# Redesigning an antibody Fv against a UPF0125 protein

Our target was the UPF0125 protein HMPREF1487_06685, from Gammaproteobacteria.

Target sequence: MAERITIEVALALHDEQALIAQEVPVGTTVREALELSGMAERFPKVPIDTLAVGLFGKVIPDADTRVLEAGDRIELYRPLIADPKEARKRRAELAKARKEGGAD

Starting Fv, numbered sequentially along its heavy (H:) and light (L:) chains: VH: QVQLVQSGAEVKKPGASVKVSCKASGYTFTDYEIHWVRQAPGQGLEWMGYIAPQNGVTKYAQNFQDRVTMTRDTSISTAYMELSRLRSDDTAVYYCARLLTIPPSGYDFDYWGQGTTVTVSS VL: DIVMSQSPSSLSASVGDRVTITCKSSQSLFNEMMGKNFLAWYQQKPGKSPKLLIYWASTRQSGVPDRFSGSGSGTDFTLTISSLQPEDFATYYCQQGQRHITFGQGTKLEIK

A model of the two together, with the target as the first chain:
């Protein structure tokens, strides 16, 4: 009887949005949960492995090793850098958040 | 168009259970989570959890984890919330709600049921 | 969980007044992927379901009058009603969607 946790995988592309809620074993990584979600099968034209990966609105660099916690939301995005104003704003907010909350 | 219609008011005794229904129409039921929010008399809004209708997976707020069960019947586009071991402080209006957009674009509730008053009195 | 604190808890004002309600969150609501703050404002009248006014901190929902505006970022947010109308006397809630869902405790706006 393996312990299981509920997590979500969300996709937000220009023309396609989806949410898959799922239960995964305790100890599952972000990458493993993406593979288990069936998102790639549901959206075969979307190069899932090239999308940015986030947790609760924060980009993560370590999806292959990051272990999920119950209630985590994995987010798949195309990078938001189509609008220069939004790109500058995003970089400024990210730099501020890293300086203030570096312990994350 | 998009509508969430809830079951009628309930009066219960402490220790009983209540099951509130939320019938959805005007959209593809399995595409959106159904969230449940309650409001005690004169109090604020309290999120209880959600159900994903496609596969029945649920997430409950911690203080309801032991007592709440959320289910759905996709054949009639209906979600249910059952709260057990009722106490007098469970007296509240219970709402079902749906998001404006699909996550992760936002988590803003644009569609609400009319509310179901549950009164728990000894 | 992210704690949402509203101020003030209640407010008395007259028709025509400018009103400001604030909301503070215990963690940043800035979503790096969307470039938006996941903060919403709701209006609720007695016996009625909440009505969405503002999402993404500053975007008015369709059908919401121009006198309602939202501002702020990160952890500090403001709802402003520029000229109160009789129908604006209600309770207002902020809500975060960055990490699960939590609501502020509400601000009751009453006629003076």
């Amino acid at each position: 009887m393996a312990e299981r946790i509920t997590i979500e995988v969300a996709l937000a592309l220009h023309d396609e949005q989806a949410l898959i809620a799922q239960e995964v074993p305790v100890g599952t990584t972000v990458r493993e949960a993406l593979e288990l979600s069936g998102m790639a099968e549901r959206f075969p034209k979307v190069p899932i492995d090239t999308l940015a990966v986030g947790l609760f609105g924060k980009v993560i660099p370590d999806a292959d090793t990051r272990v999920l916690e119950a209630g985590d939301r994995i987010e798949l995005y195309r990078p938001l850098i189509a609008d220069p104003k939004e790109a500058r704003k995003r970089r400024a907010e990210l730099a501020k958040a890293r300086k203030e909350g570096g312990a994350d | 168009q998009v509508q969430l219609v809830q079951s009628g008011a309930e009066v219960k005794k402490p220790g009983a259970s209540v099951k509130v229904s939320c019938k959805a129409s005007g959209y593809t039921f399995t595409d959106y989570e159904i969230h449940w929010v309650r409001q005690a008399p004169g109090q604020g809004l309290e999120w209880m959890g959600y159900i994903a209708p496609q596969n029945g997976v649920t997430k409950y707020a911690q203080n309801f984890q032991d007592r709440v069960t959320m289910t759905r019947d996709t054949s009639i586009s209906t979600a249910y919330m059952e709260l057990s071991r009722l106490r007098s402080d469970d007296t509240a209006v219970y709402y079902c709600a749906r998001l404006l957009t699909i996550p992760p674009s936002g988590y803003d509730f644009d569609y609400w049921g009319q509310g179901t008053t549950v009164t728990v009195s000894s | 969980d992210i704690v949402m604190s509203q101020s003030p808890s209640s407010l008395s004002a007259s028709v025509g007044d400018r009103v400001t309600i604030t909301c503070k969150s215990s963690q940043s609501l800035f979503n790096e992927m969307m470039g938006k703050n996941f903060l919403a404002w709701y209006q609720q009248k007695p016996g009625k379901s909440p009505k969405l006014l503002i999402y993404w901190a500053s975007t008015r929902q369709s059908g919401v009058p121009d006198r309602f505006s939202g501002s702020g970022s990160g952890t500090d947010f403001t709802l402003t009603i520029s000229s109160l109308q009789p129908e604006d006397f209600a309770t207002y809630y902020c809500q975060q969607g960055q990490r699960h869902i939590t609501f502020g405790q509400g601000t009751k706006l009453e006629i003076k």

Every structure and outcome here was predicted by computation, and none was measured experimentally.

## Step 1: L:asparagine 31 to arginine, L:glycine 35 to phenylalanine

Per the model, these replacements moved binding downward from the parent, our best design so far, which we kept. L:Asn31 had rested against target Gly57 and hydrogen-bonded to target Tyr77, while L:Gly35 had no lasting contact. The variant could not be placed reliably, so crowding by the larger side chains is only a guess.

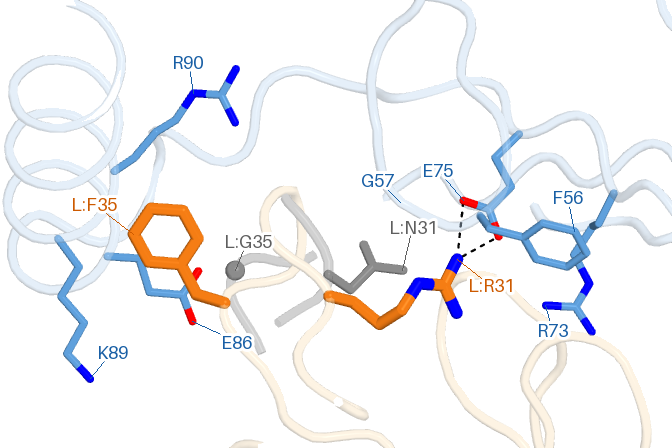
L:Arg31 and L:Phe35 near target Gly57 and Glu75, with old side chains gray, new ones orange and target residues blue. Each close-up shows one of several predicted models, with close polar atoms joined by dashes; the discussion ignores those that don't recur across predictions.

## Step 2: H:glutamate 33 to aspartate, H:valine 57 to alanine, L:methionine 34 to glutamine, L:histidine 100 to glycine

Predicted binding by this variant trailed that of the parent. H:Glu33 had touched target Leu19, H:Val57 target Thr6, Ala21 and Gln22, L:Met34 target Tyr77, and L:His100 target Phe56 and Gly71. Smaller or more polar residues may have thinned that packing, but no dependable structure emerged.

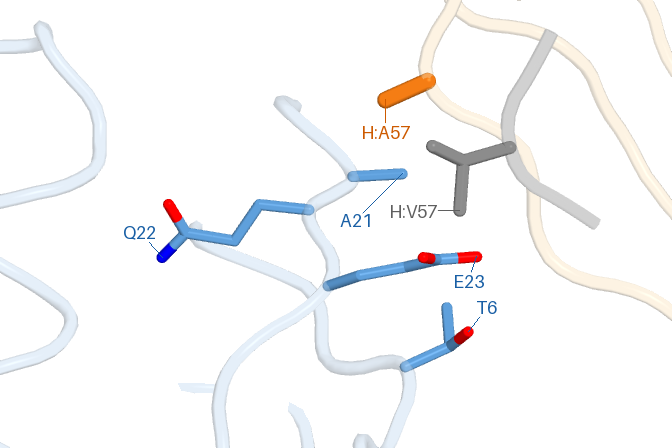
H:valine 57 to alanine, with target Thr6, Ala21 and Gln22.

## Step 3: H:isoleucine 102 to lysine, H:serine 105 to leucine, H:tyrosine 107 to aspartate, L:glutamate 32 to asparagine

The modelled effect of these replacements was a looser hold. H:Ile102 and H:Ser105 had met target Gln17, H:Tyr107 had hydrogen-bonded to target Arg73, and L:Glu32 had gripped the target loop from Gly57 to Val59. With the new arrangement uncertain, we could not single out a cause.

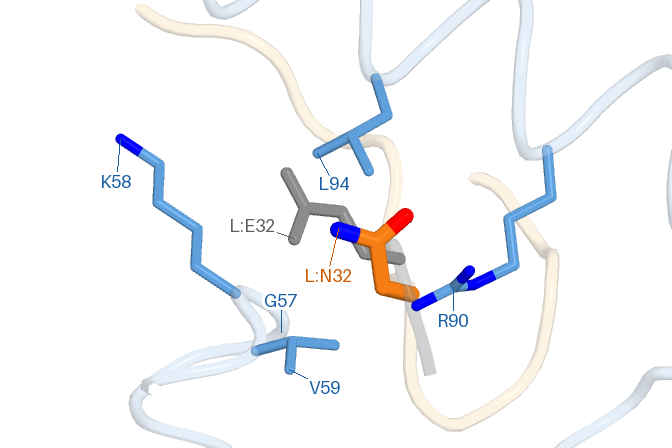
L:glutamate 32 to asparagine, overlaid on the parent's pose beside target Gly57, Lys58 and Val59.

## Step 4: H:threonine 58 to tyrosine, L:glutamate 32 to serine

Upon these replacements, the complex was predicted to form less readily. H:Thr58 had made a backbone hydrogen bond to target Thr6, and L:Glu32 had lain against target Lys58 and Leu94. Serine may have offered too little surface there, although the variant's position remained unresolved.

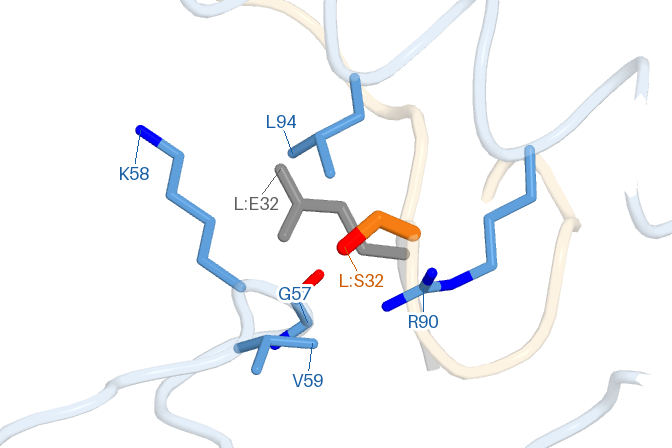
L:glutamate 32 to serine, overlaid on the parent's pose beside target Lys58, Arg90 and Leu94.

## Step 5: H:glutamate 33 to aspartate, L:histidine 100 to glycine

The computed interaction suffered with this pair, which repeated half of step 2. Shortening these residues may have cost their contacts with target Leu19, Phe56 and Gly71. We had no trustworthy geometry to confirm that.

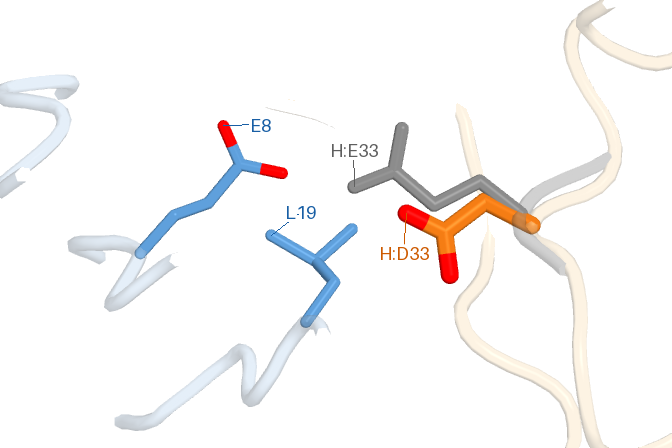
H:glutamate 33 to aspartate, overlaid on the parent's pose beside target Glu8 and Leu19.

## Step 6: H:tyrosine 50 to alanine, H:asparagine 55 to leucine, H:lysine 59 to histidine, H:isoleucine 102 to valine

In the model, binding fell after these replacements. H:Tyr50 had hydrogen-bonded to target Glu8, and H:Asn55 to the backbone of target Ala21. Alanine and leucine side chains cannot make such bonds, which may have mattered, but the model settled on no clear placement.

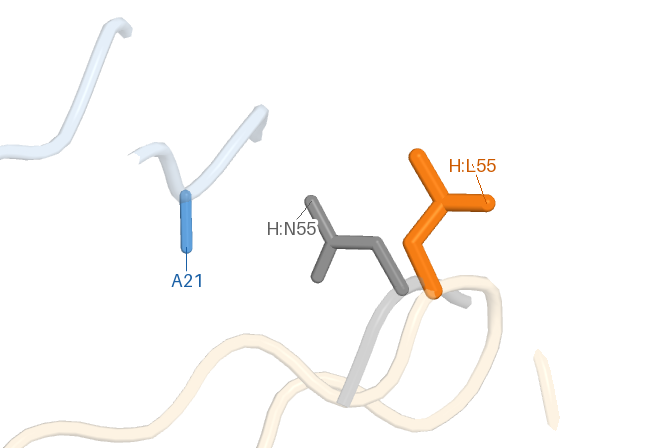
H:asparagine 55 to leucine, overlaid on the parent's pose beside target Ala21.

## Step 7: L:glutamate 32 to tryptophan, L:histidine 100 to leucine

This variant's predicted binding lagged behind the parent's. L:Glu32 had hydrogen-bonded to the backbone of target Val59, and L:His100 had leaned on target Phe56. Hydrophobic substitutes may have fitted these loops poorly, though the structure was too uncertain to tell.

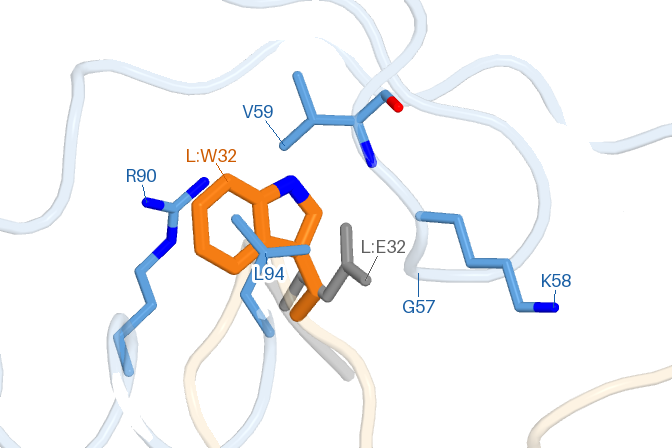
L:glutamate 32 to tryptophan, overlaid on the parent's pose beside target Gly57, Lys58 and Val59.

## Step 8: H:asparagine 55 to aspartate, H:valine 57 to leucine

These replacements loosened the expected hold, leaving the starting design as parent. Aspartate lacks the amide with which H:Asn55 had bonded to target Ala21, and leucine needs more room than valine beside target Thr6 and Gln22. Without a reliable complex, both explanations stayed tentative.

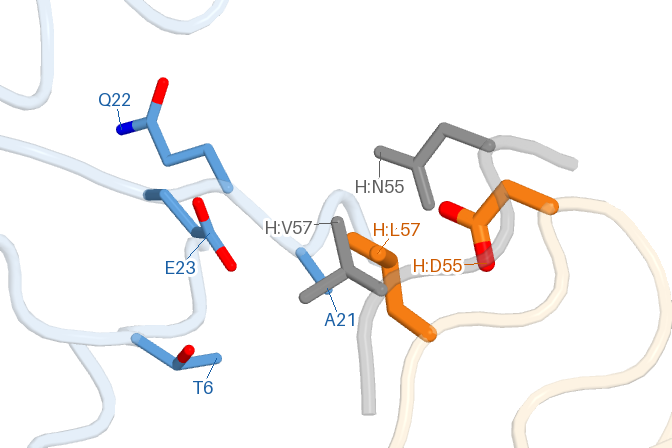
The replacements H:Asp55 and H:Leu57, with target Thr6, Ala21 and Gln22.

## Step 9: H:glutamine 54 to glutamate, H:isoleucine 102 to phenylalanine, H:proline 103 to glycine, L:glutamine 98 to leucine

With these replacements, the complex was predicted to form far more readily, and we carried all four forward.

In CDR-H2, H:Glu54 turned a hydrogen bond with Arg42, on a target helix, into a salt bridge. In CDR-L3, L:Leu98 traded a hydrogen bond to the backbone of target Phe56 for packing against that residue, while keeping its backbone bond to target Arg73. In CDR-H3, H:Phe102 and H:Gly103 only grazed target Gln17. Elsewhere, L:Asn31 gained a hydrogen bond to target Glu75, and H:Tyr50 lost its bond to target Glu8.

Pairing opposite charges and matching hydrophobic surfaces plausibly helped, but no replacement was tested alone.

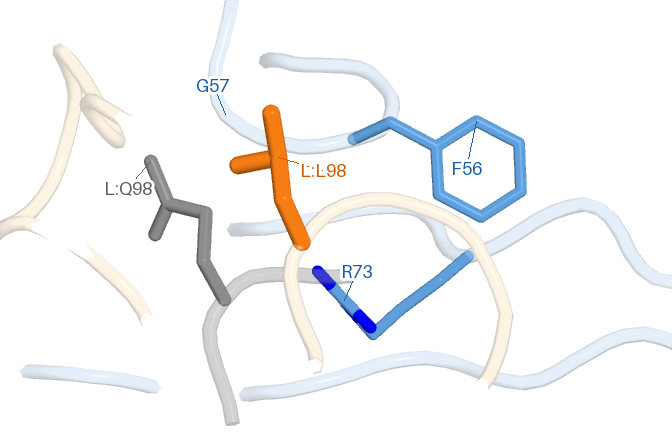
L:glutamine 98 to leucine, with target Phe56, Gly57 and Arg73.

## Step 10: H:glutamate 33 to phenylalanine, H:threonine 101 to lysine

The modelled interaction benefited from this pair, and both joined the parent.

H:Glu33, in CDR-H1, had held a negative charge close to target Glu8. Phenylalanine removed that charge and spread across target Glu8, Leu19, Ile20 and Ala21, while H:Tyr50 and H:Tyr107 gained hydrogen bonds to the same glutamate. Relieved repulsion and broader packing offer a likely explanation, consistent with the losses in variants carrying the still acidic H:Asp33. H:Lys101 made no persistent contact, though it may have contributed indirectly.

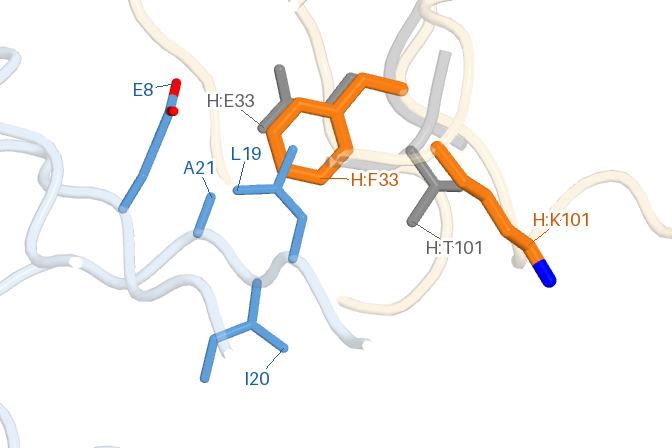
The replacements H:Phe33 and H:Lys101, with target Glu8, Leu19, Ile20 and Ala21.

## Step 11: H:tyrosine 107 to asparagine, L:arginine 99 to threonine

According to the model, binding moved downward with this pair, and the parent stayed. H:Tyr107 had covered target Glu8, Leu19 and Arg73, whereas asparagine merely brushed the arginine. L:Thr99 still met target Phe56, but L:His100 no longer did. Losing tyrosine's ring and hydrogen bond probably contributed.

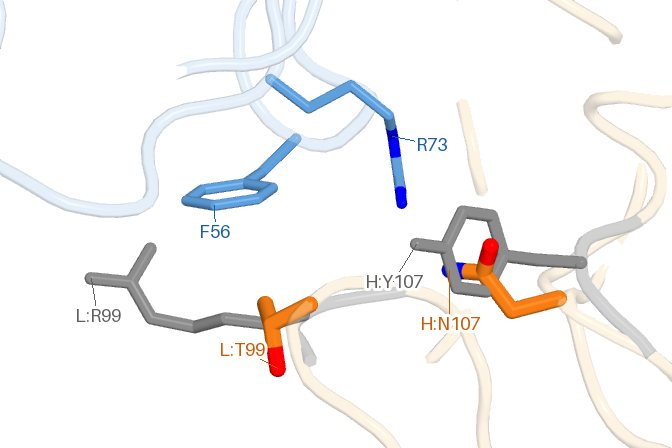
The replacements H:Asn107 and L:Thr99, with target Phe56 and Arg73.

## Step 12: L:methionine 33 to phenylalanine, L:histidine 100 to glycine

Computed binding by this variant fell short of the parent's. L:Phe33 kept methionine's partners and added target Lys58 and Leu80, but L:Gly100 let go of target Phe56 and Gly71. L:Asn31 also lost its bond to target Glu75. Those losses may have outweighed the ring's wider reach.

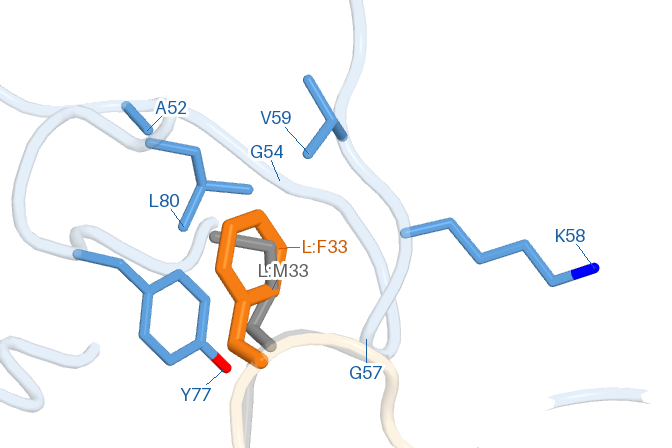
L:methionine 33 to phenylalanine, with target Lys58, Val59, Tyr77 and Leu80.

## Step 13: L:asparagine 31 to aspartate, L:arginine 99 to tyrosine

Here the predicted effect was a far looser hold. Where L:Asn31 had hydrogen-bonded to target Glu75, aspartate set one negative charge beside another. L:Tyr99 stayed against target Phe56, and the binder shifted. Repulsion is the natural suspect, although the tyrosine may have shared the blame.

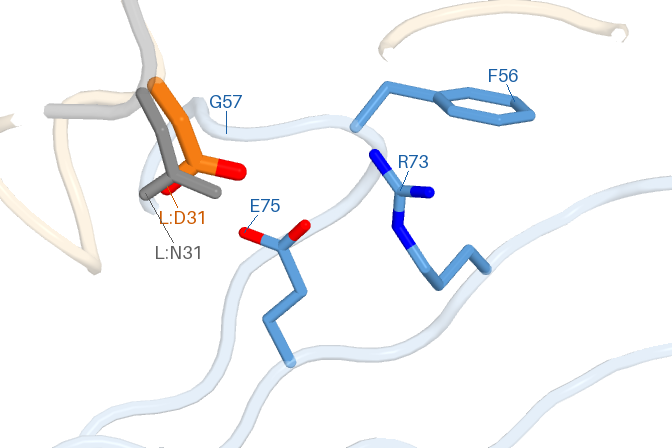
L:asparagine 31 to aspartate, with target Gly57, Arg73 and Glu75.

## Step 14: H:proline 104 to isoleucine, L:glutamate 32 to proline

Upon these replacements, the modelled complex formed about as readily, and we kept the parent. H:Ile104 still touched target Gln17. L:Pro32, which has no backbone amide hydrogen, lost the backbone bond to target Gly57. The binder moved, L:Asn31 switched from target Glu75 to Tyr77, and L:Met33 reached target Leu80, perhaps compensating.

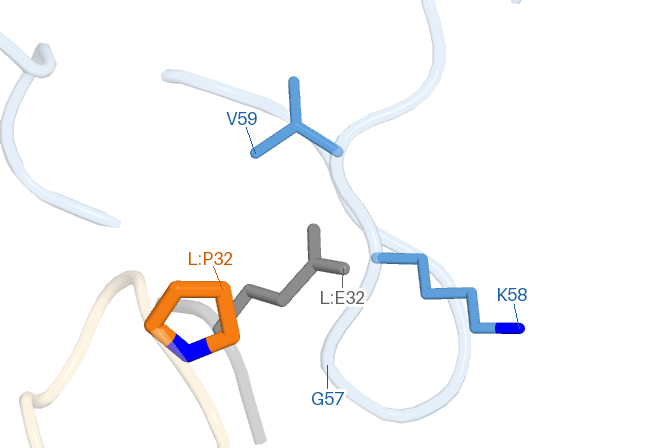
L:glutamate 32 to proline, with target Gly57, Lys58 and Val59.

## Step 15: L:tyrosine 55 to leucine, L:arginine 99 to serine

The predicted interaction suffered under these replacements. Neither L:Tyr55, in the framework, nor its substitute steadily touched the target, and L:Ser99 still met target Phe56. L:His100 lost that phenylalanine, while L:Asn31 and L:Met33 gained contacts, so the structure gave no clear explanation.

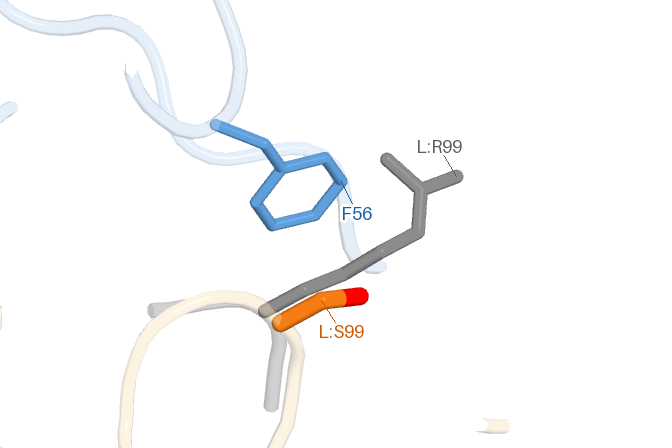
L:arginine 99 to serine, with target Phe56.

## Step 16: H:tyrosine 107 to arginine, L:glutamate 32 to tyrosine

Per the model, this pair lowered binding relative to the parent. H:Arg107 formed a salt bridge with target Glu8 but also approached the positive target Arg73, and the binder shifted. L:Tyr32 preserved glutamate's contacts. A site flanked by opposite charges may suit a neutral residue better than a charged one.

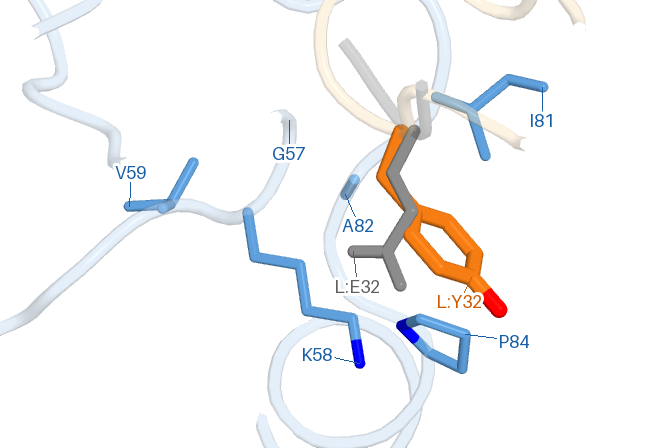
L:glutamate 32 to tyrosine, with target Gly57, Lys58 and Val59.

## Step 17: H:lysine 59 to asparagine, H:proline 104 to lysine

Predicted binding by this variant surpassed the parent's, and both replacements were carried forward. H:Asn59 rested on target Thr6, whereas lysine had touched target Gly71. H:Lys104 kept the contact with target Gln17, and L:Met33 gained target Ala52. These modest rearrangements did not reveal which replacement helped, or why.

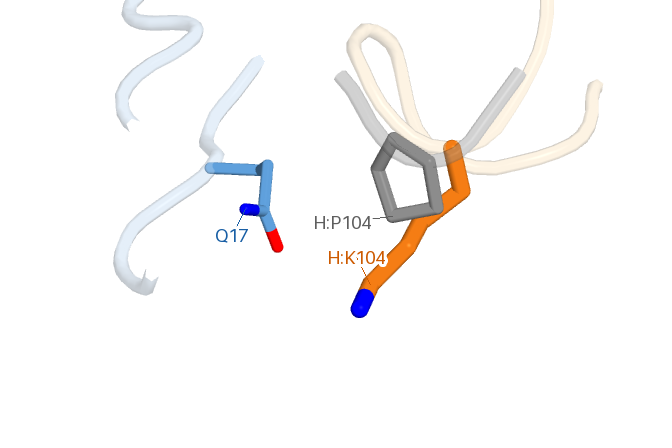
H:proline 104 to lysine, with target Gln17.

## Step 18: L:asparagine 31 to histidine, L:glutamate 32 to glutamine

This pair left the expected hold about the same, so it was not adopted. L:His31 hydrogen-bonded to both Glu75 and Tyr77 of the target, and L:Gln32 kept the backbone bond to target Gly57. Packing on target Thr6, Gln17 and Ala52 was reduced elsewhere, possibly cancelling the gain.

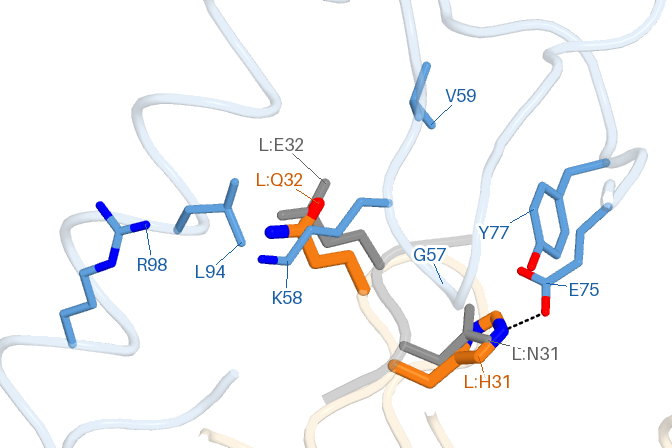
The replacements L:His31 and L:Gln32, with target Gly57, Lys58, Glu75 and Tyr77.

## What this target wants from a binder

The best design came from step 17 and was predicted to bind far better than the start. It carried H:Phe33, H:Glu54, H:Asn59, H:Lys101, H:Phe102, H:Gly103, H:Lys104 and L:Leu98.

Final sequence: VH: QVQLVQSGAEVKKPGASVKVSCKASGYTFTDYFIHWVRQAPGQGLEWMGYIAPENGVTNYAQNFQDRVTMTRDTSISTAYMELSRLRSDDTAVYYCARLLKFGKSGYDFDYWGQGTTVTVSS VL: DIVMSQSPSSLSASVGDRVTITCKSSQSLFNEMMGKNFLAWYQQKPGKSPKLLIYWASTRQSGVPDRFSGSGSGTDFTLTISSLQPEDFATYYCQQGLRHITFGQGTKLEIK

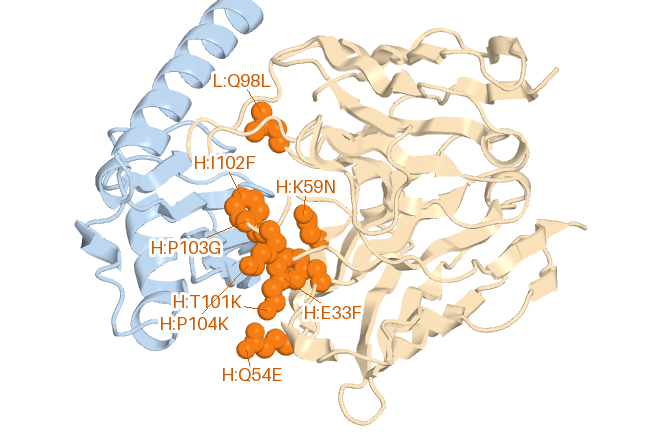
The final complex, with the target pale blue, the binder pale orange and side chains that differ from the start as orange spheres.

Because replacements always came in groups, our lessons about single positions are inferences. On the heavy chain, the predictions favored neutral aromatics over the target's strands: H:Phe33 across target Leu19 to Ala21, with H:Tyr50 and H:Tyr107 hydrogen-bonding to target Glu8. In the final model, H:Phe102 also lay against target Ala10, Ala12, Arg73 and Glu75. An acid, H:Glu54, suited target Arg42, while H:Asn55, H:Val57 and H:Thr58 held the patch around target Thr6 and Ala21.

On the light chain, they favored a neutral hydrogen-bond donor such as L:Asn31 facing target Glu75, the flexible, hydrophobic L:Met33 against target Val59 and Tyr77, and L:Leu98, L:Arg99 and L:His100 around target Phe56 and Arg73. L:Glu32 bonded through its backbone and appeared more tolerant of replacement in the later parents.

The predictions argued against placing an acid beside target Glu8 or Glu75, exchanging H:Tyr107 for a small or charged residue, and giving up L:Arg99 or L:His100 at target Phe56.